Side-chain replacements in a minibinder for a WYL domain-containing protein

The target was a WYL domain-containing protein from Bacillota.

Target sequence: MALMEDERLILRWLSQYGPLRWPQIRGLLHYRPQRSVNRLVQNMKHARRIATIEDGEYLAIDQYCEPKQRMITAVWVLLQFIEQINPEAHWQADAPAQVSFLKDKTAYEIVVLYEDEDHLVRLLQPQEDTKYILVVPNMEFANKLILPDAPCLFATVDQTECEAPKITFYSS

Starting binder: GNGPLSAEELERFVSNFDQDPEEDRLWAELLAEVAEMASAGDKKRAWQVFLALRREVRAERARRQ

The two are predicted to dock like this:
């Protein structure tokens, strides 16, 4: 099977972000018809260009990958903006951030924080024209943070009965 | 802080009102290079190119005005 541009993008994203849920791949290729993305992914699986793991829960570059829940959460947040950016203008960030993306010539960094990780905010090194989206376990935690010297939003990610979680944004 | 942001409030945070057609043209030329570097996993270089070129584009715009 010949490598296609969309196929190269899927391989790039799975290599950088690790295993992703099918709805996340679907969202990253939002500009393609669903049937085309379904067919592409099925062809890639049949050709063993990608694998499924955990009973089909994730798509992965190979069967040995471990899902990175912090990154999976960050990609859900990225997806809230994906239709407003160049679909290729995102990539794995440097720790402690997970995902960087460009929107309207501004750099955004998505940082996922768990309980007891408020100290990670001090490791951020804001660049000129960088904004942060800080994913927090709850707003009580968020209100205690000492923020970087850059514009910030907070986000919470809540499981739903649907495949995609509910993302809620708050001002800082 | 206030409660959850509305879609309009979120859009205001993520909007860039500093639009310049000449800057936009230069950015269009760079997008492929930035995506290529990110695709290759060279994200630090992609950042350096992005920031350097943004600085140069803004300096050029200031010089023209």

Every structure and change in binding described here was predicted by computation, not measured.

The first design made two replacements in the binder, S15M and R54E, and the predicted result was a loss of binding. R54, on the third helix, had formed a salt bridge with target D129 and a hydrogen bond to the backbone of target K105, while S15 had only grazed the surface. No reliable pose emerged for the new design, so repulsion between the glutamate and target D129 was only a plausible explanation. The starting binder remained the parent sequence, the one on which further replacements were made.

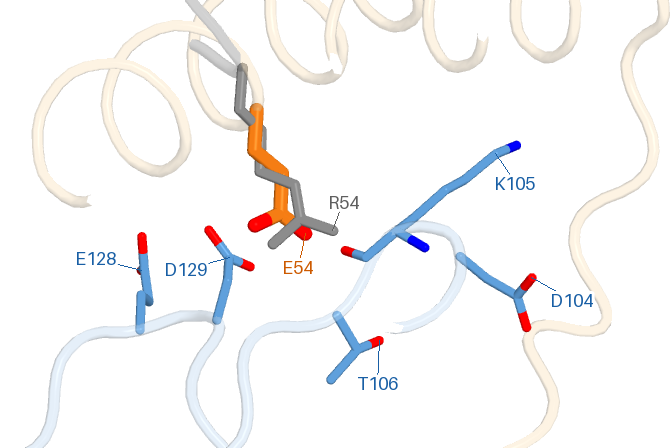
R54E near target K105, E128 and D129, with the old side chain in gray, the new one in orange and target residues in blue. Only one of the repeated predictions is pictured each time, with dashes for its possible hydrogen bonds; the text follows the consensus of the predictions, so the two can differ.

A design with N16F and E23Q was expected to come out behind the parent sequence if tested. Binder N16 had hydrogen-bonded to the backbone of target D104, and binder E23 had paired with target K105. A phenylalanine side chain cannot make that hydrogen bond, nor neutral glutamine that salt bridge, although the new pose was too uncertain to confirm either explanation.

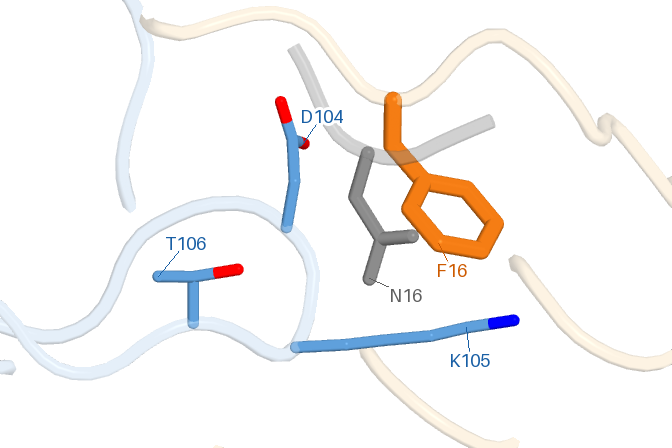
N16F with target D104, K105 and T106.

The binder was next altered by K43R and R54Y, and its modelled grip stayed about as it was. Position 43 left target W91 and Q92 for a salt bridge with target E88, close to the like charge of target R12. The tyrosine gave up the bridge to target D129 and rested against target K105. Gains and losses may have cancelled, and neither replacement was kept.

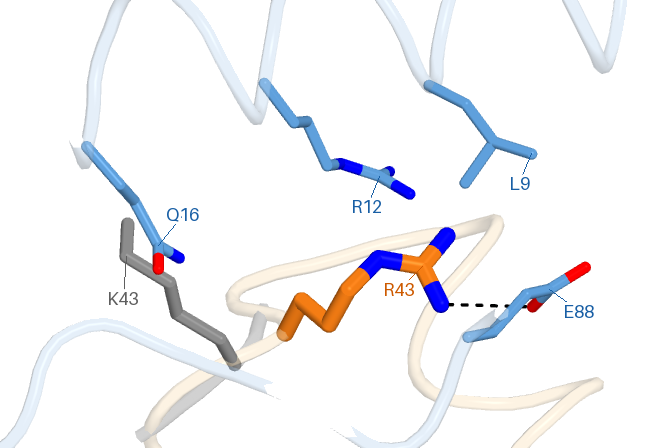
K43R with target R12, Q16 and E88, the old binder overlaid on the new pose.

For the binder carrying F13W and K43M, predicted association was strongly favored over the parent sequence. F13, on the first helix, had lain among target K131, P151, C152 and L153. Tryptophan kept those neighbors and also reached target Y108 and I133, suggesting that its larger ring filled this mostly nonpolar patch better. Methionine moved position 43 from target W91 and Q92 to target E88 and A89. Their contributions could not be separated, and both entered the new parent sequence.

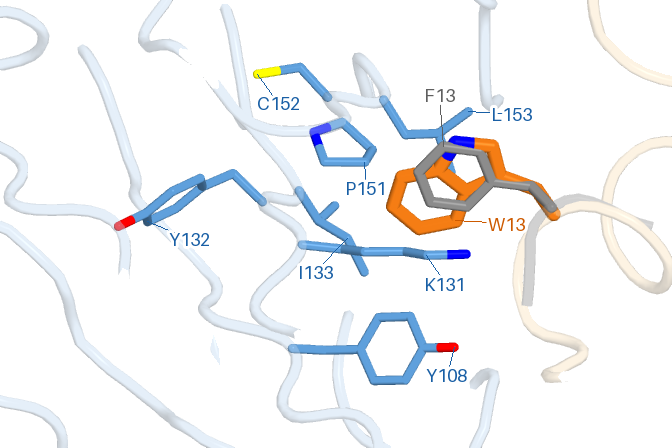
F13W among target Y108, K131, I133, P151, C152 and L153.

The variant with E11D and R54F was predicted to associate less readily than the parent sequence. Position 11 hardly met the target in either form. Phenylalanine at 54 exchanged the salt bridge with target D129 for contact with target K105, and losing that charge pair seemed the likelier cost. The design was dropped.

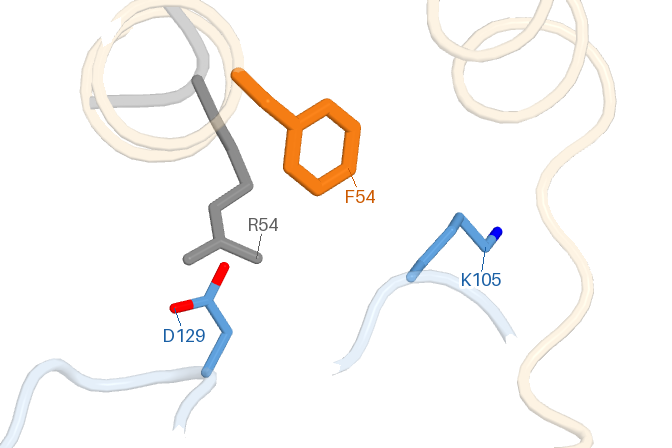
R54F with target K105 and D129, the old binder overlaid on the new pose.

With W13Y and L51Y, computed binding was greatly diminished. Tyrosine at 13 hydrogen-bonded to the backbone of target C152 and still touched target L153, but lost the rest of the tryptophan's packing, and the pose shifted. Binder Y51 gained a hydrogen bond to target E109. The result fitted a need for a broad ring at 13, though it did not isolate that position.

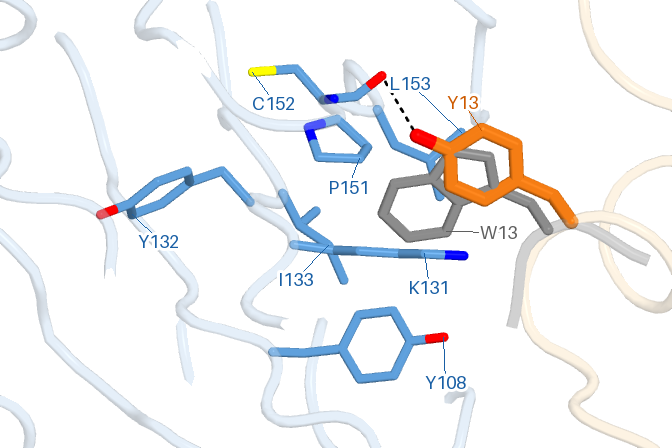
W13Y among target Y108, K131, I133, P151, C152 and L153.

The binding prediction for E11N and V14T was essentially no change. Threonine, similar in shape to valine, kept the contacts with target F81, K103 and Y108 and added a hydrogen bond to that lysine. Binder N11 also bonded to it. These extra bonds brought no clear benefit, perhaps because polar groups must give up water to form them, and the parent sequence stood.

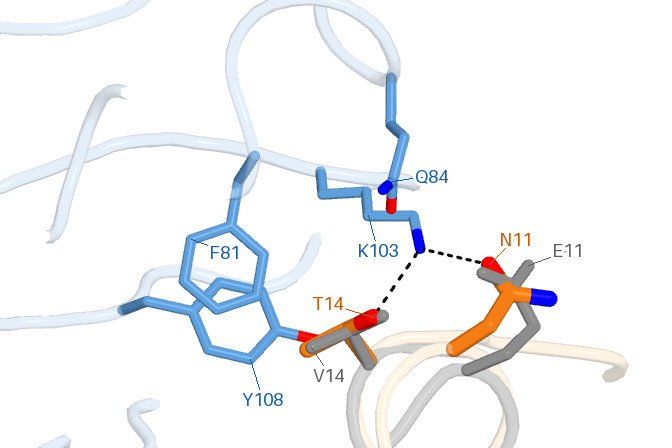
V14T and E11N with target F81, Q84, K103 and Y108.

In a test, M43F with K44Y would be expected to trail the parent sequence. Binder F43 kept methionine's contacts with target E88 and A89 and added target N86, while binder Y44 lay against target W91 as the lysine had. These local contacts did not explain the decline. Farther away, binder N16 lost its hydrogen bonds to target D104 and T106, which may have contributed.

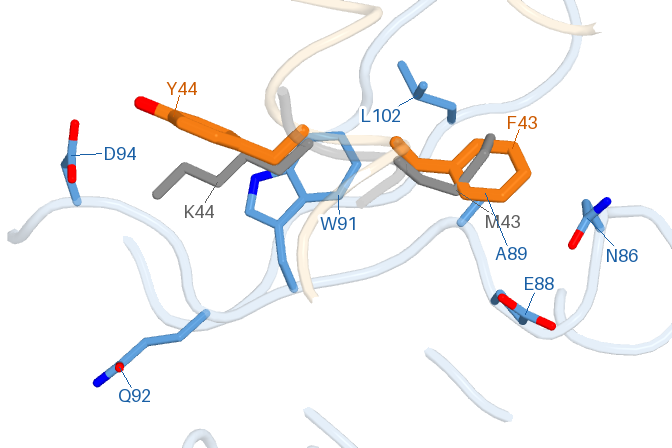
M43F and K44Y with target N86, E88, A89 and W91.

Replacements W27F and L51V left the binder's predicted hold much the same. The smaller ring at 27, on the second helix, still met target L102 and K105 and also touched target D104. Valine at 51 lost only a faint contact with target Q127. Both smaller side chains appeared tolerable here, but the design was not carried forward.

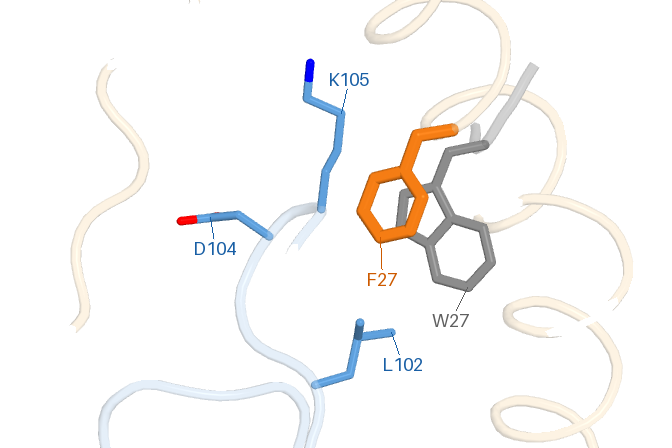
W27F with target L102, D104 and K105.

For the design carrying L5I and L51V, modelled association was on par with the parent sequence, which was retained. Isoleucine lost leucine's contact with target L153 but stayed against target F169, Y170 and S171. The hydrogen bond between its backbone and that of target F169 survived, which may explain the tolerance. Binder V51 again made no lasting contact.

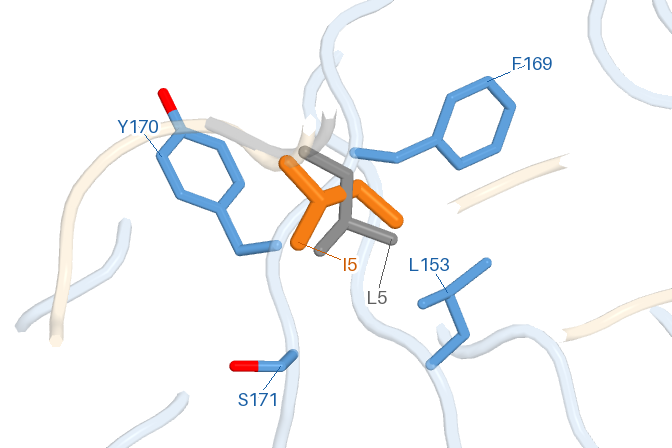
L5I with target L153, F169, Y170 and S171.

The V14T and L31V variant was predicted to bind the target more readily, and it became the parent sequence. Threonine again added a hydrogen bond to target K103, and valine at 31 touched target N86 where leucine had had no steady partner. Binder W27 gained contacts with target K103 and D104, and the backbone of binder D18 bonded to target K105. Since V14T had made no difference alongside E11N, the gain may have depended on L31V or on the pairing.

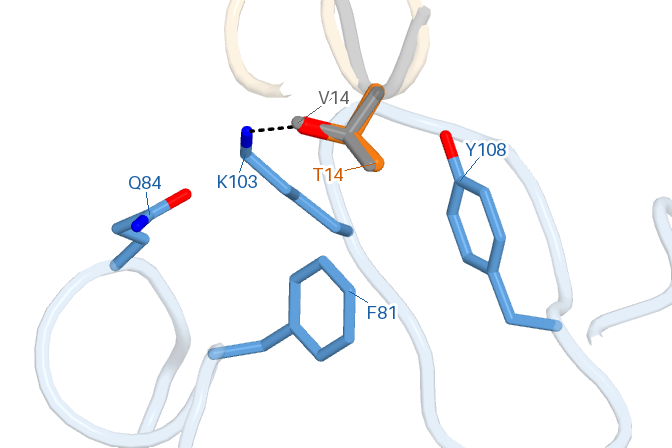
V14T with target F81, Q84, K103 and Y108.

In the design with D18E and A38T, predicted binding was diminished. Both positions lost hydrogen bonds made through their backbones, 18 to target K105 and 38 to target Q16, and the threonine only brushed target R8. Binder W27 and L30 lost some packing too, suggesting that these loop replacements had changed how the second helix sat.

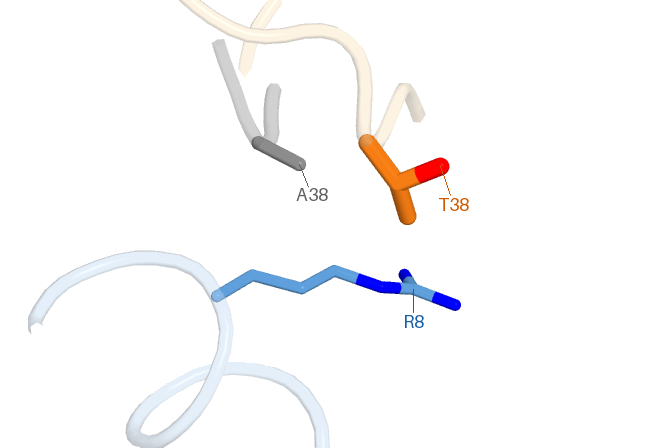
A38T with target R8, the old binder overlaid on the new pose.

The computed outcome for W27F and Q48E was a large loss of binding. Binder Q48 had hydrogen-bonded to target Q127, whereas glutamate found no stable partner. W27 had spanned target L102 through K105, but phenylalanine here touched only the lysine, and binder L30 and V31 also lost contacts. A new negative charge may have been unwelcome near target E128 and D129, though the pair left the cause uncertain.

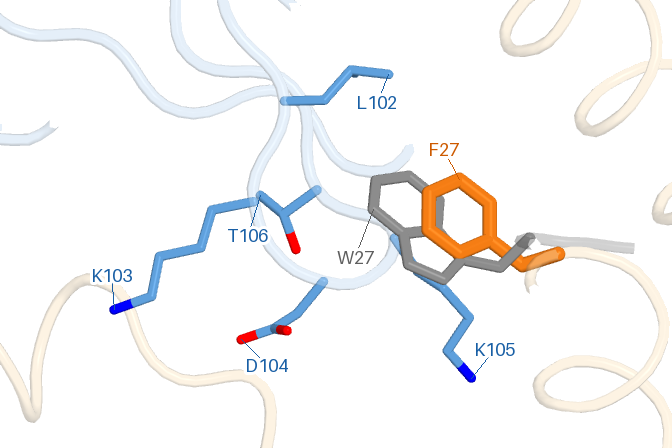
W27F with target L102, K103, D104 and K105.

If tested, a binder with P4M and V34Y was expected to fall behind the parent sequence. Methionine met target T168 and Y170 just as proline had, while tyrosine lost valine's light contacts around target E88 and W91. Binder W27 slipped from target K103 and D104, and binder D18 from target K105. New contacts from binder N2 apparently did not compensate.

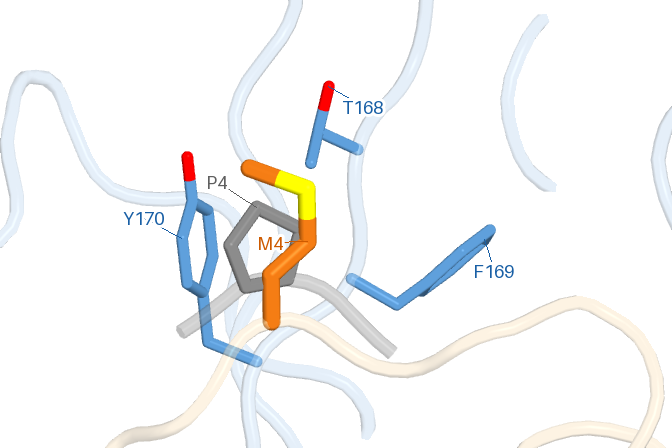
P4M with target T168, F169 and Y170.

The binder was then altered by A40L and K44I, and its predicted grip loosened sharply. A40 had sat against target W91 and Q92, and the bulkier leucine traded the glutamine for target R12. Isoleucine at 44 touched target W91 but could not replace lysine's salt bridge with target D94. Binder N16 and D18 also lost their bonds to target D104 and K105, so the disturbance seemed to spread well beyond the third helix.

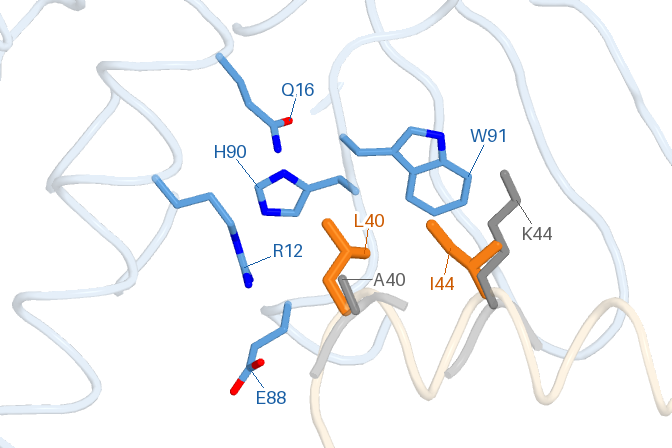
A40L and K44I with target R12, E88 and W91, the old binder overlaid on the new pose.

For the binder carrying W27F and A38T, computed association was favored over the parent sequence, and both replacements were kept. This time phenylalanine retained the whole stretch from target L102 to K105, and position 38 retained its backbone bond to target Q16. Binder V34 gained a backbone bond to target R12 and contact with target W91, possibly reflecting a better seated second helix. Each replacement had appeared in a losing design with another partner, so their effects probably depended on context.

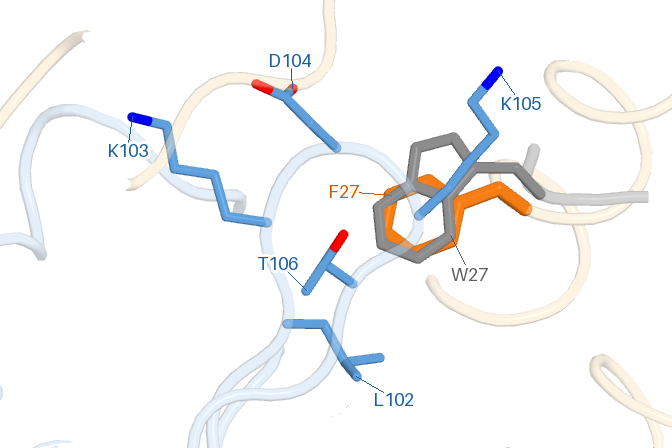
W27F beside target L102, K103, D104, K105 and T106.

The P4H and A40V variant was predicted to associate far less readily than the parent sequence. Histidine kept proline's contacts with target T168 and Y170, but valine left target W91 and Q92 for target R12. Binder D18 again lost its bond to target K105. Together with A40L, this suggested little room at position 40, although neither replacement was tried alone and both designs that changed P4 also fell behind.

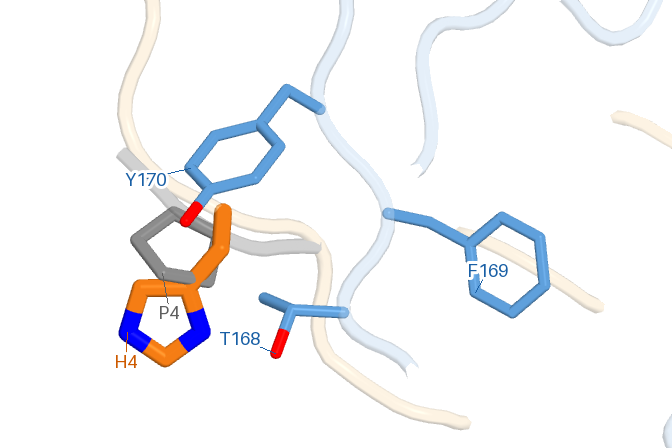
P4H with target T168, F169 and Y170.

The best design overall was the one that added W27F and A38T to the earlier F13W, K43M, V14T and L31V. Its predicted binding was far better than that of the starting binder, and its interface was modelled with confidence.

Final binder: GNGPLSAEELERWTSNFDQDPEEDRLFAELVAEVAEMTSAGDMKRAWQVFLALRREVRAERARRQ

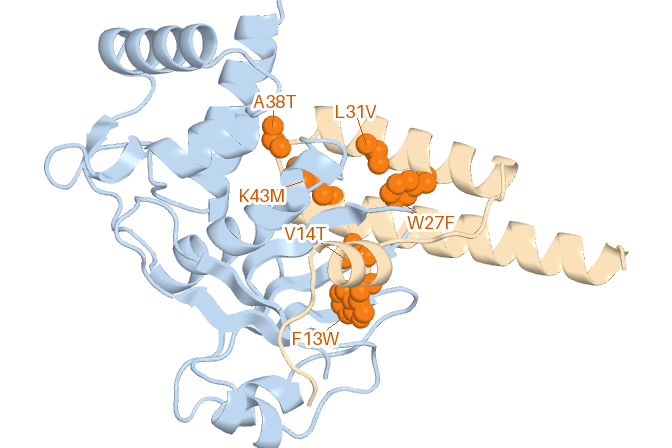
The final complex, with the target in pale blue, the binder in pale orange and the side chains that differ from the start as orange spheres.

The predictions favored a large aromatic side chain at binder position 13, with tryptophan covering target Y108, I133 and P151 through L153. Nearby, binder L5 and L10 supplied nonpolar contact around target F169, with isoleucine tolerated at 5, and a compact threonine at 14 fitted against target F81 and Y108 while bonding to target K103. The target's stretch from L102 to K105 was held by an aromatic ring at binder 27, hydrogen bonds from binder N16 and the D18 backbone, and a salt bridge from binder D24. The best design also had small branched residues at 31 and 38. Along its third helix, alanine at 40, methionine at 43 and tryptophan at 47 met target W91, while positive side chains at 44, 54 and 55 faced target D94, E128 and D129.

The predictions went against designs with tyrosine at 13, a residue larger than alanine at 40, a replacement for proline at 4, or an uncharged side chain at 44. They also disfavored those that placed glutamate at 48 or 54, near the target's acidic loop, and no design that removed binder R54 came out ahead. Because the replacements came in pairs, these preferences applied most securely to the combinations in which they appeared.